Side-chain replacements in a nanobody designed against a PPOX class F420-dependent oxidoreductase

The target was a PPOX class F420-dependent oxidoreductase from Amycolatopsis: MAKNAPPRRLDDAALSDFLAGHTFGALATVKRDGRPHLSTVLYAWDPETREIRISTTEDRLKVKQLRNNPTASLYVSSADHWSFAVVEGTAELSEVTRTPEGERRLYITLKTDKLYGTALDIA

The starting nanobody, numbered sequentially along its chain, was: QVQLQESGGGLVQPGGSLRLSCAASGDISSFEASGWYRQSPGKQRELVATIITEIGPSHVYSVKGRFTISRENAKNAWYLQMNSLKPEDTGVYYCHAIGPDFRQSWGQGTQVTVSS

In silico complex, binder last:
């Protein structure tokens, strides 16, 4: 059957399941001049707290940008790119810790303000 | 290039348990993620569970409370304990790793069949 129906809006439960079923996303952060910055991240979604967690090193541009402006969005796509979810949120940064290997790491908790997305393969 | 090998698949009745193991050919301590995917007949490969470094384990909703992922860096291995198995859990299970440069490695897959 041809997939020619318009994309369907995903409800909250389907969006949560979608986020839980993926590992990579594109994180949009805000530069000092207001321009969006995009970076690939690994993330975990917690459906109970409705938060995104991202582990990163202290020296990344996304970290500097979030210290200045905590507004961020995470875009998560299916492999065929016809389905997606977006988490719009406000970031909190953990304290920096040192791994046993000596890396300076922290995690970003993105608190969900708005969650939306669509799927094409739902008729 | 790290090689991944799954073991522990098989045939089991509904309600039964299996434990999958992923053995890596080298050191896994630097991996960003260590996880499990599955592919049912006629469907795309889907995430089941993953351990993301410094965040911890994450499981998809359909298996939460039934499956548990764990990782042993000293043994270069991670595991999927699968309890309360259902026919919809049937598929080929692949271990998956993401290195520090986001390169991905895949195992060859192990069959899990849940059938009465």
């Amino acid at each position: 059957m041809a997939k020619n129906a318009p994309p369907r809006r995903l409800d909250d439960a389907a969006l949560s399941d979608f986020l839980a079923g993926h590992t990579f996303g594109a994180l949009a952060t805000v530069k000092r001049d207001g321009r969006p910055h995009l970076s690939t991240v690994l993330y975990a979604w917690d459906p109970e707290t409705r938060e995104i967690r991202i582990s990163t090193t202290e020296d990344r541009l996304k970290v500097k940008q979030l210290r200045n402006n905590p507004t961020a969005s995470l875009y998560v796509s299916s492999a065929d790119h016809w389905s997606f979810a977006v988490v719009e949120g406000t970031a909190e940064l953990s304290e920096v810790t040192r791994t046993p290997e000596g890396e300076r790491r922290l995690y970003i908790t993105l608190k969900t303000d708005k969650l939306y997305g669509t799927a094409l393969d739902i008729a | 290039q790290v090689q991944l090998q799954e073991s522990g698949g098989g045939l089991v009745q509904p309600g039964g348990s299996l434990r999958l193991s992923c053995a890596a050919s080298g050191d896994i301590s630097s991996f960003e993620a260590s996880g499990w995917y599955r592919q049912s007949p006629g469907k795309q490969r889907e995430l089941v569970a993953t351990i993301i470094t410094e965040i911890g384990p994450s499981h998809v909703y359909s298996v939460k409370g039934r499956f548990t992922i764990s990782r042993e860096n000293a043994k270069n291995a991670w595991y999927l304990q699968m309890n309360s198995l259902k026919p919809e859990d049937t598929g080929v299970y692949y271990c998956h790793a993401i290195g520090p440069d986001f390169r991905q490695s895949w195992g060859q897959g192990t069959q899990v069949t849940v059938s009465s």

All structures and binding effects described here were predicted by computation, and none was measured in an experiment.

The first mutant changed Ile52 to His in the binder's CDR2 and scored below the starting sequence. Ile52 had rested against Tyr43 and Ala44 on a target strand, whereas the mutant could not be placed reliably on the target. A polar ring was probably a poor substitute for an aliphatic side chain there.

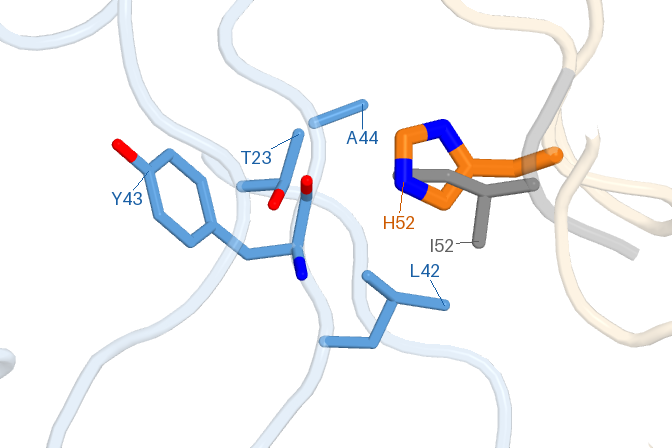
Ile52 to His near target Thr23, Leu42, Tyr43 and Ala44, with the old side chain gray, the new one orange and target residues blue. In every panel, a dashed line is a polar contact in that particular model; the text goes by what most predictions agree on, which may be fewer bonds.

Replacing Ser58 with Glu in CDR2 also scored below the parent sequence, meaning the best design up to that point. The serine had only grazed target Trp45. No dependable arrangement emerged for the glutamate mutant, and so slight an original contact did not explain the decline.

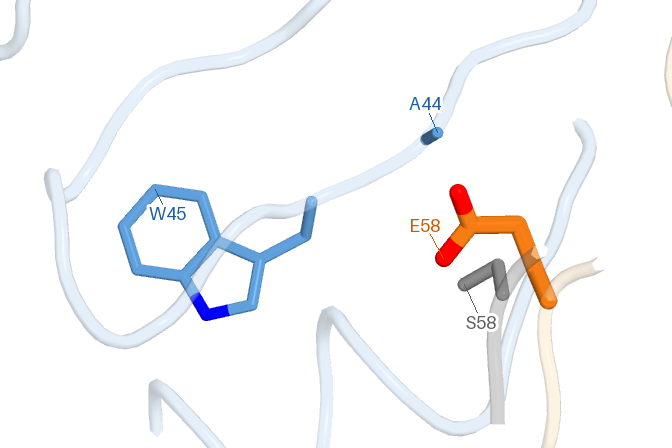
Ser58 to Glu, with target Ala44 and Trp45.

Ile55 to Val, again in CDR2, scored below the parent sequence. The isoleucine had lain across target strand residues Ala44, Arg53, Ile54 and Ser55. The mutant's position was uncertain, but valine is one carbon smaller and may have covered too little of this patch.

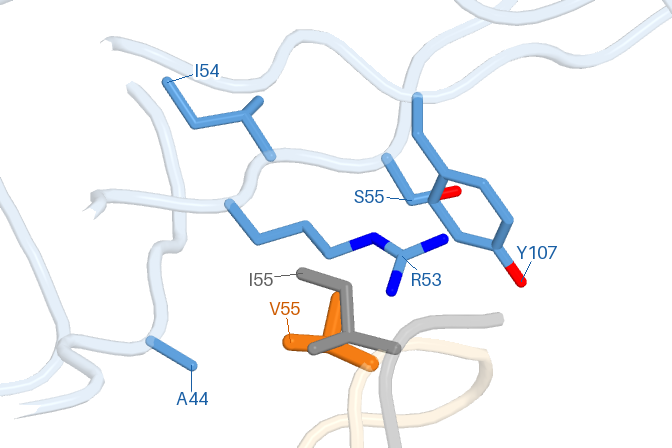
Ile55 to Val among target Ala44, Arg53, Ile54, Ser55 and Tyr107.

At the same position, Ile55 to Thr likewise scored below the parent sequence and gave no trustworthy model of the complex. Threonine is both smaller and more polar than isoleucine, so the result was consistent with the patch around target Ile54 preferring a larger nonpolar group.

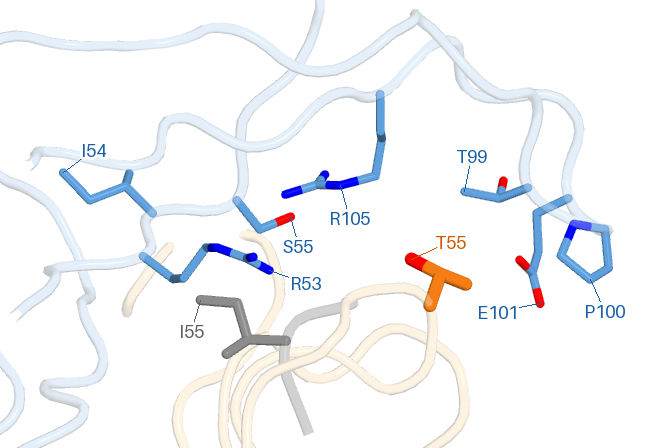
Ile55 to Thr, laid onto the earlier design's pose, near target Arg53, Ile54, Ser55 and Arg105.

A CDR3 mutant combined Ile98 to Leu, Phe102 to Tyr and Gln104 to Tyr, and scored below the parent sequence. Ile98 and Phe102 had both covered target Phe24 and Leu42, with Phe102 also reaching Thr40, while Gln104 had brushed Phe24. The new contacts could not be established. Altered branching or added bulk may have spoiled this hydrophobic fit, but no single replacement could be blamed.

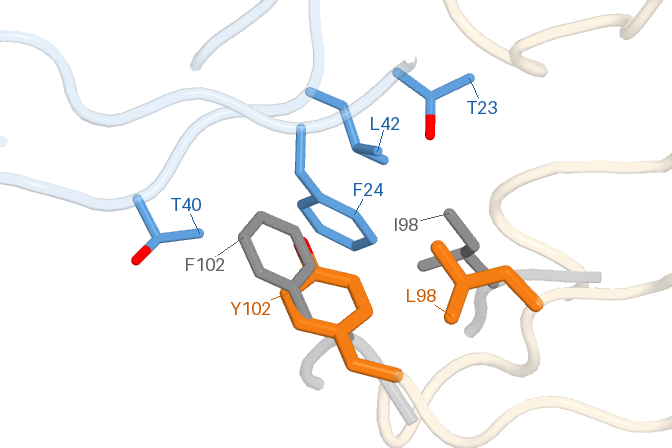
Ile98 to Leu and Phe102 to Tyr, with target Thr23, Phe24, Thr40 and Leu42.

Thr53 to Lys in CDR2 scored above the parent sequence and was carried forward. Thr53 had made a backbone hydrogen bond to target Ser55. The lysine instead formed salt bridges with target Glu101 and Glu103, which presumably outweighed its closeness to the positive Arg105. Elsewhere, binder Glu54, Ile55 and Gln104 gained packing with target Thr99, Tyr107 and Phe24, respectively, while binder Glu32 left target Leu42 and Ile55 left target Ala44.

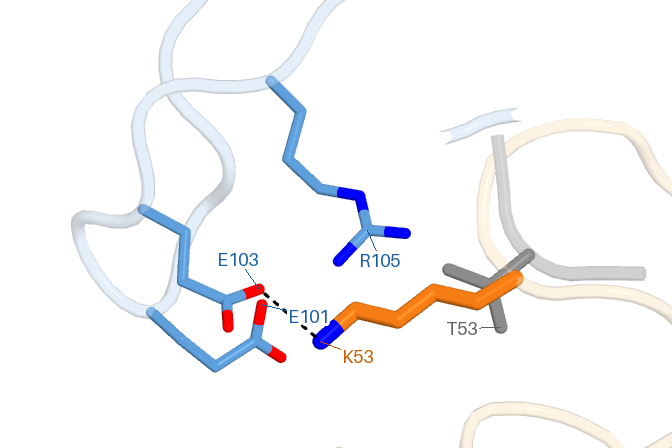
Thr53 to Lys beside target Glu101, Glu103 and Arg105.

Ser29 to Asn in CDR1 scored about level with the parent sequence and was not kept. Both small polar side chains made only glancing contact with the target's loop residue Glu101, suggesting that the exchange mattered little at this edge of the interface.

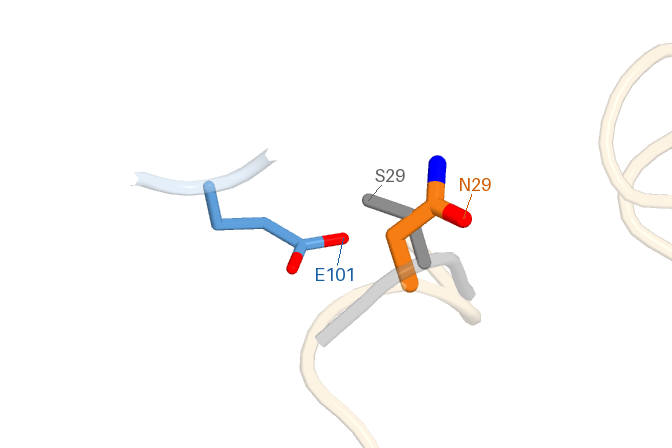
Ser29 to Asn, with target Glu101.

Lys53 to Arg and Glu54 to Leu in CDR2, together with Gln104 to Phe in CDR3, scored below the parent sequence. Lys53 had paired with the target's glutamates, and Gln104 had leaned on target Phe24. Glu54 had met target Thr99 and made a backbone hydrogen bond to Tyr107. Arginine preserved the positive charge, but with three replacements and no reliable geometry, the cause remained open.

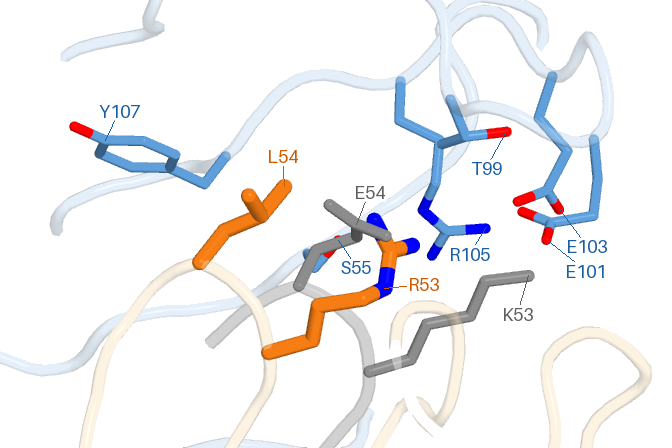
Lys53 to Arg and Glu54 to Leu near target Thr99, Glu101, Glu103, Arg105 and Tyr107.

Combining Ser29 to Asp and Glu32 to Gln in CDR1 with Glu54 to Met in CDR2 gave a mutant that scored far below the parent sequence. Its placement was unresolved. Glu32, although close to target Glu103, had formed a salt bridge with target Arg105 that neutral glutamine could not reproduce. Asp29 may also have been repelled by target Glu101, and Met54 may have disturbed the contacts with target Thr99 and Tyr107. These possibilities were not separated.

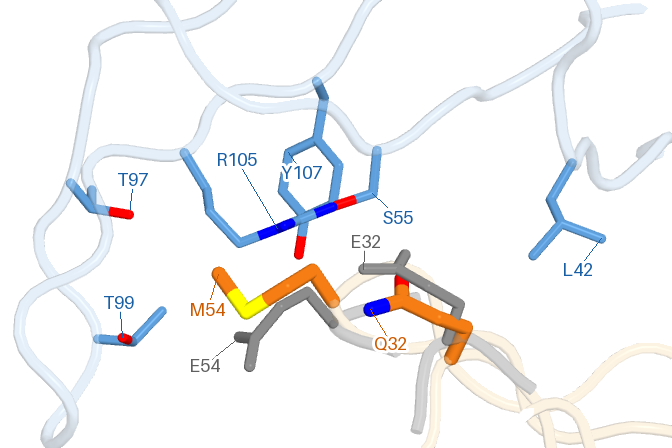
Glu54 to Met and Glu32 to Gln, with target Leu42, Ser55, Thr99, Arg105 and Tyr107.

Ile98 to Val in CDR3 scored far above the parent sequence and was adopted. Valine kept the isoleucine's contacts with target Phe24 and Leu42. In addition, binder Ala33 now reached target Leu42, and binder Phe102 reached target Val41. The smaller side chain seemingly let its neighbours settle closer to the strand while remaining hydrophobic enough for the patch.

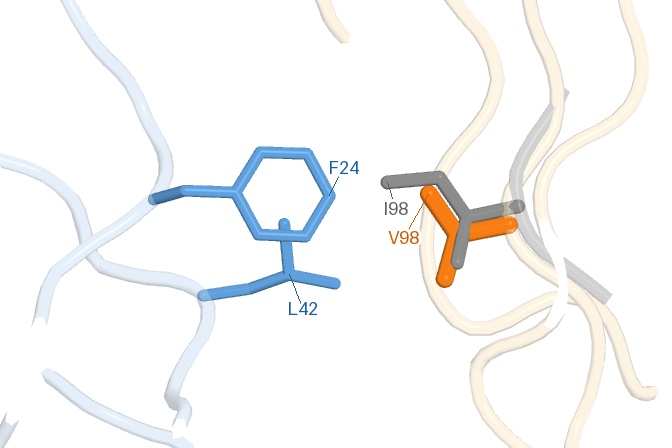
Ile98 to Val beside target Phe24 and Leu42.

With Ile55 to Lys in CDR2, the design scored far below the parent sequence. Ile55 had been seated against target Arg53, Ile54, Ser55 and Tyr107, and the lysine mutant had no well-defined position. A positive charge near target Arg53 was plausibly unfavorable. Taken with valine and threonine, this suggested that both the size and the nonpolar character of isoleucine mattered.

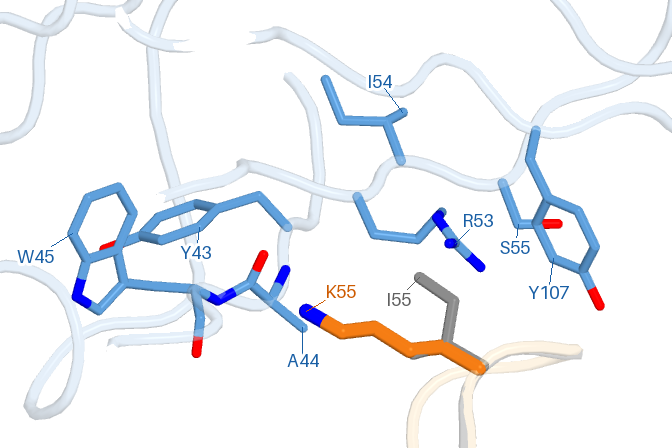
Ile55 to Lys, laid onto the earlier design's pose, near target Arg53, Ile54, Ser55 and Tyr107.

The CDR1 replacement Ala33 to Tyr scored far below the parent sequence. Tyrosine retained the alanine's contact with target Leu42 and added one with Thr23. However, binder Phe102 came away from target Phe24 and Thr40, and binder Glu54 from target Thr99. The large ring may have propped the surfaces apart, gaining a local contact at the expense of the wider fit.

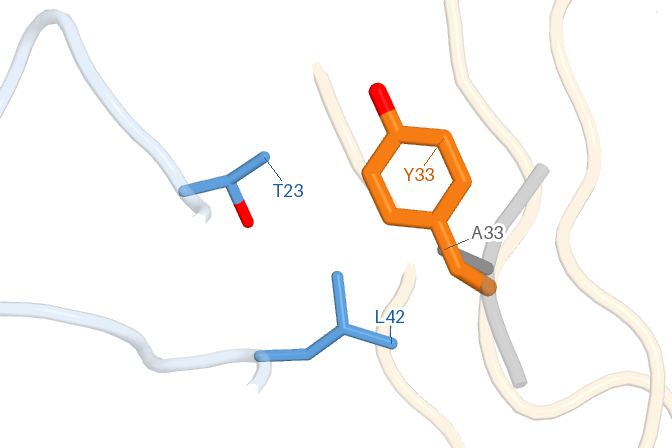
Ala33 to Tyr, with target Thr23 and Leu42.

Gly99 to Asp in CDR3 scored above the parent sequence and was retained. Neither residue touched the target consistently. Elsewhere, the binder's framework residue Leu47 gained contact with target Thr23, and binder Ile52 lost contact with target Ala44. Replacing a flexible glycine might have steadied the loop, but the contacts did not account for the improvement.

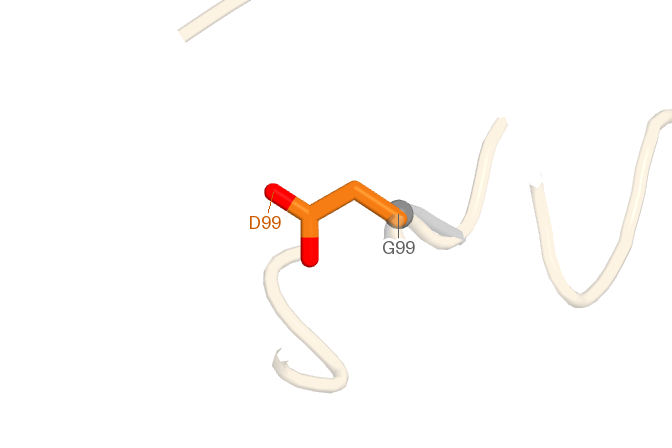
Gly99 to Asp, with no target residue close enough to be drawn.

A mutant carrying Phe102 to Leu in CDR3 scored below the parent sequence. The phenyl ring had spanned target Thr40, Val41 and Leu42, whereas leucine missed Val41. Binder Ile52 regained target Ala44, but binder Ala33, Leu47 and Val60 lost their respective contacts with target Leu42, Thr23 and Gly21. The broad ring appeared to help seat the binder along this strand.

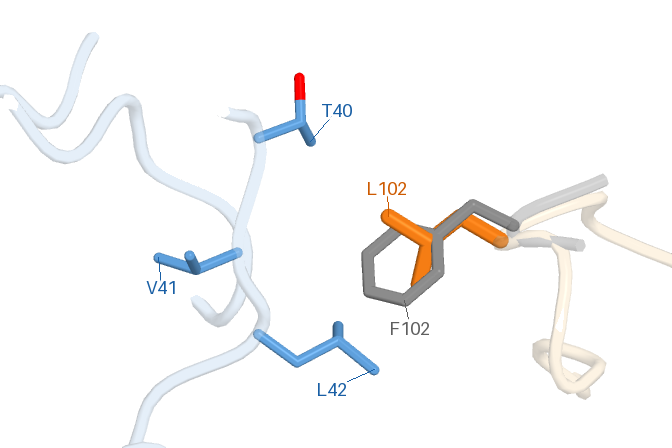
Phe102 to Leu beside target Thr40, Val41 and Leu42.

Ile52 to Gly in CDR2 scored far below the parent sequence. It removed the side chain that had rested on target Tyr43, and no convincing complex was obtained. Added backbone flexibility may have contributed, although this result and the histidine mutant both pointed to a need for aliphatic bulk here.

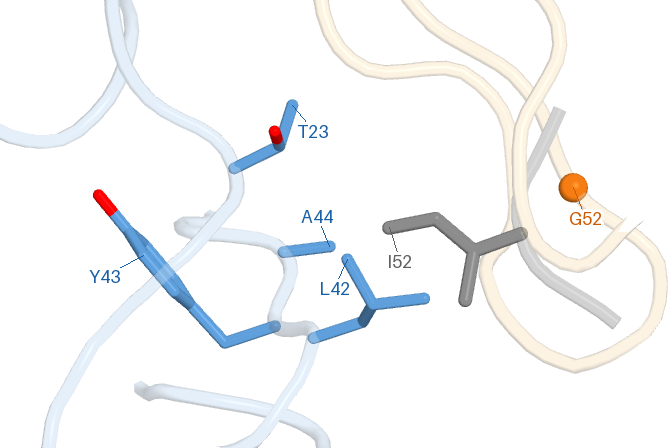
Ile52 to Gly, with target Thr23, Leu42, Tyr43 and Ala44.

Glu54 to Gly, in the same loop, scored roughly the same as the parent sequence, so the glutamate stayed. Glu54 had lain against target Thr99 and Tyr107, with a backbone hydrogen bond to the latter, while glycine merely skimmed target Ser55. Binder Tyr61 gained target Pro47, but binder Leu47, Ile55 and Val60 lost target Thr23, Tyr107 and Gly21, respectively. The contacts did not explain why these losses cost so little.

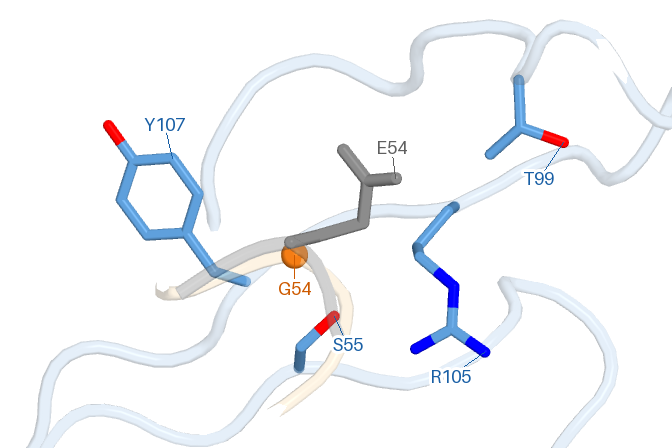
Glu54 to Gly near target Ser55, Thr99, Arg105 and Tyr107.

Thr50 to Pro in CDR2, made alongside Pro100 to Arg and Phe102 to Val in CDR3, scored far below the parent sequence. Position 50 stayed in marginal contact with target Thr23. Pro100 had just reached target Arg60, whereas Arg100 formed a salt bridge with target Glu103. Val102 only brushed target Phe24 and Thr40, giving up the ring's packing from Thr40 to Leu42. That loss echoed the Leu102 mutant, although Pro50 could also have strained the backbone. The new salt bridge evidently did not rescue the combination.

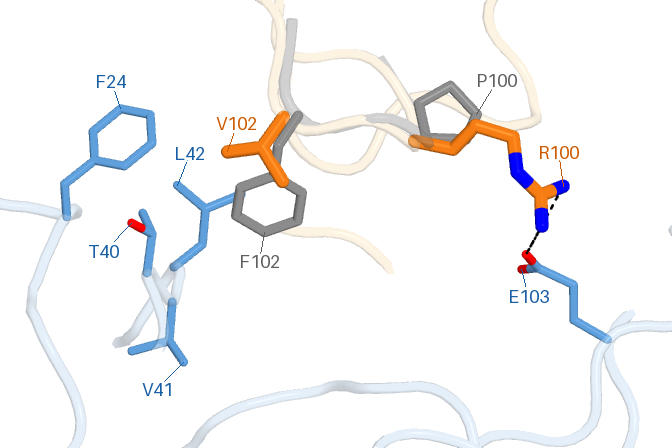
Phe102 to Val and Pro100 to Arg, with target Phe24, Thr40, Val41, Leu42 and Glu103.

Val98 to Ile, which restored the original CDR3 residue, scored far below the parent sequence. Isoleucine still met target Phe24 and Leu42, but binder Ala33, Leu47 and Phe102 parted from target Leu42, Thr23 and Thr40, respectively. Valine was thus preferred in two sequence backgrounds, supporting the idea that one extra carbon here held neighbouring residues off the target.

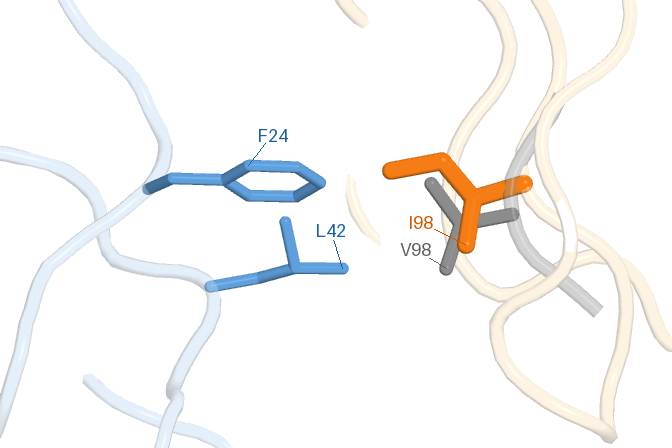
Val98 to Ile beside target Phe24 and Leu42.

Phe31 to Leu in CDR1, combined with Ile52 to Leu and Ser58 to Ile in CDR2, scored above the parent sequence, and all three were kept. Position 31 had no persistent target contact before or after. Leu52 held on to target Tyr43 and added Leu42, while Ile58 reached target Ala44 where the serine had made no lasting contact. The binder's framework Gln44 came against target Ala79 and hydrogen bonded to the backbone of Asp80. Binder Thr50 also settled on target Thr23, although Ile55 lost target Tyr107. Fuller nonpolar coverage of the strand was a plausible explanation, but no replacement could be credited alone.

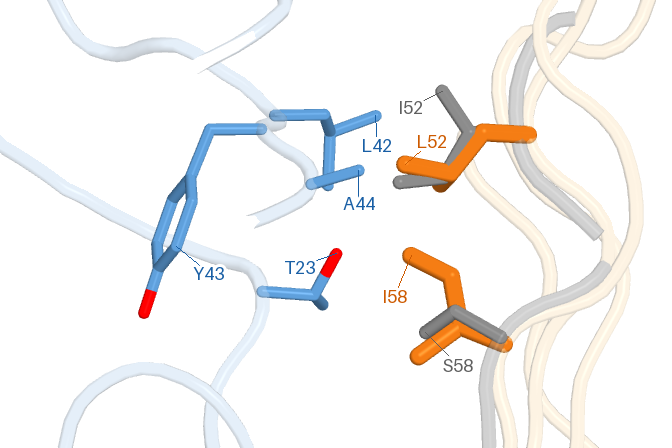
Ile52 to Leu and Ser58 to Ile, with target Thr23, Leu42, Tyr43 and Ala44.

That mutant was the best design overall and scored far above the starting sequence, with a confidently predicted interface. It carried Phe31 to Leu, Ile52 to Leu, Thr53 to Lys, Ser58 to Ile, Ile98 to Val and Gly99 to Asp.

Its sequence was: QVQLQESGGGLVQPGGSLRLSCAASGDISSLEASGWYRQSPGKQRELVATILKEIGPIHVYSVKGRFTISRENAKNAWYLQMNSLKPEDTGVYYCHAVDPDFRQSWGQGTQVTVSS

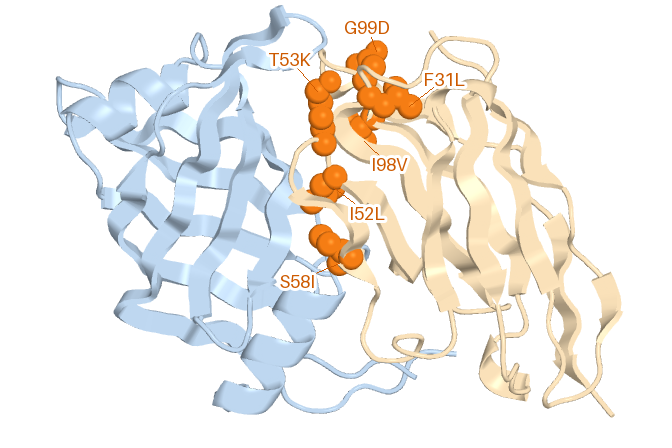
The whole final complex, with the target pale blue, the binder pale orange and side chains that differ from the start as orange spheres.

Overall, the predictions favored a close nonpolar fit over target Phe24 and the strand from Thr40 to Ala44. On the binder, that meant small side chains at Ala33 and Val98, a phenyl ring at position 102, and isoleucine or leucine at position 52. Ile58 extended this coverage, though it was tested only in combination. Binder Ile55 suited the target strand from Arg53 to Ser55 better than any alternative tried. Framework residues Gln44, Leu47, Val60 and Tyr61 added modelled contacts but were never varied.

Among charged residues, the predictions favored binder Lys53 facing target Glu101 and Glu103, and Asp99 over glycine despite its lack of a steady contact. Binder Glu32 kept its modelled salt bridge with target Arg105, although its contribution was never isolated. Binder positions 29 and 54 tolerated asparagine and glycine, respectively. For predicted binding, the changes to avoid were added bulk at positions 33 and 98, a smaller side chain at 102, histidine or glycine at 52, a smaller, polar or positive residue at 55, and glutamate at 58.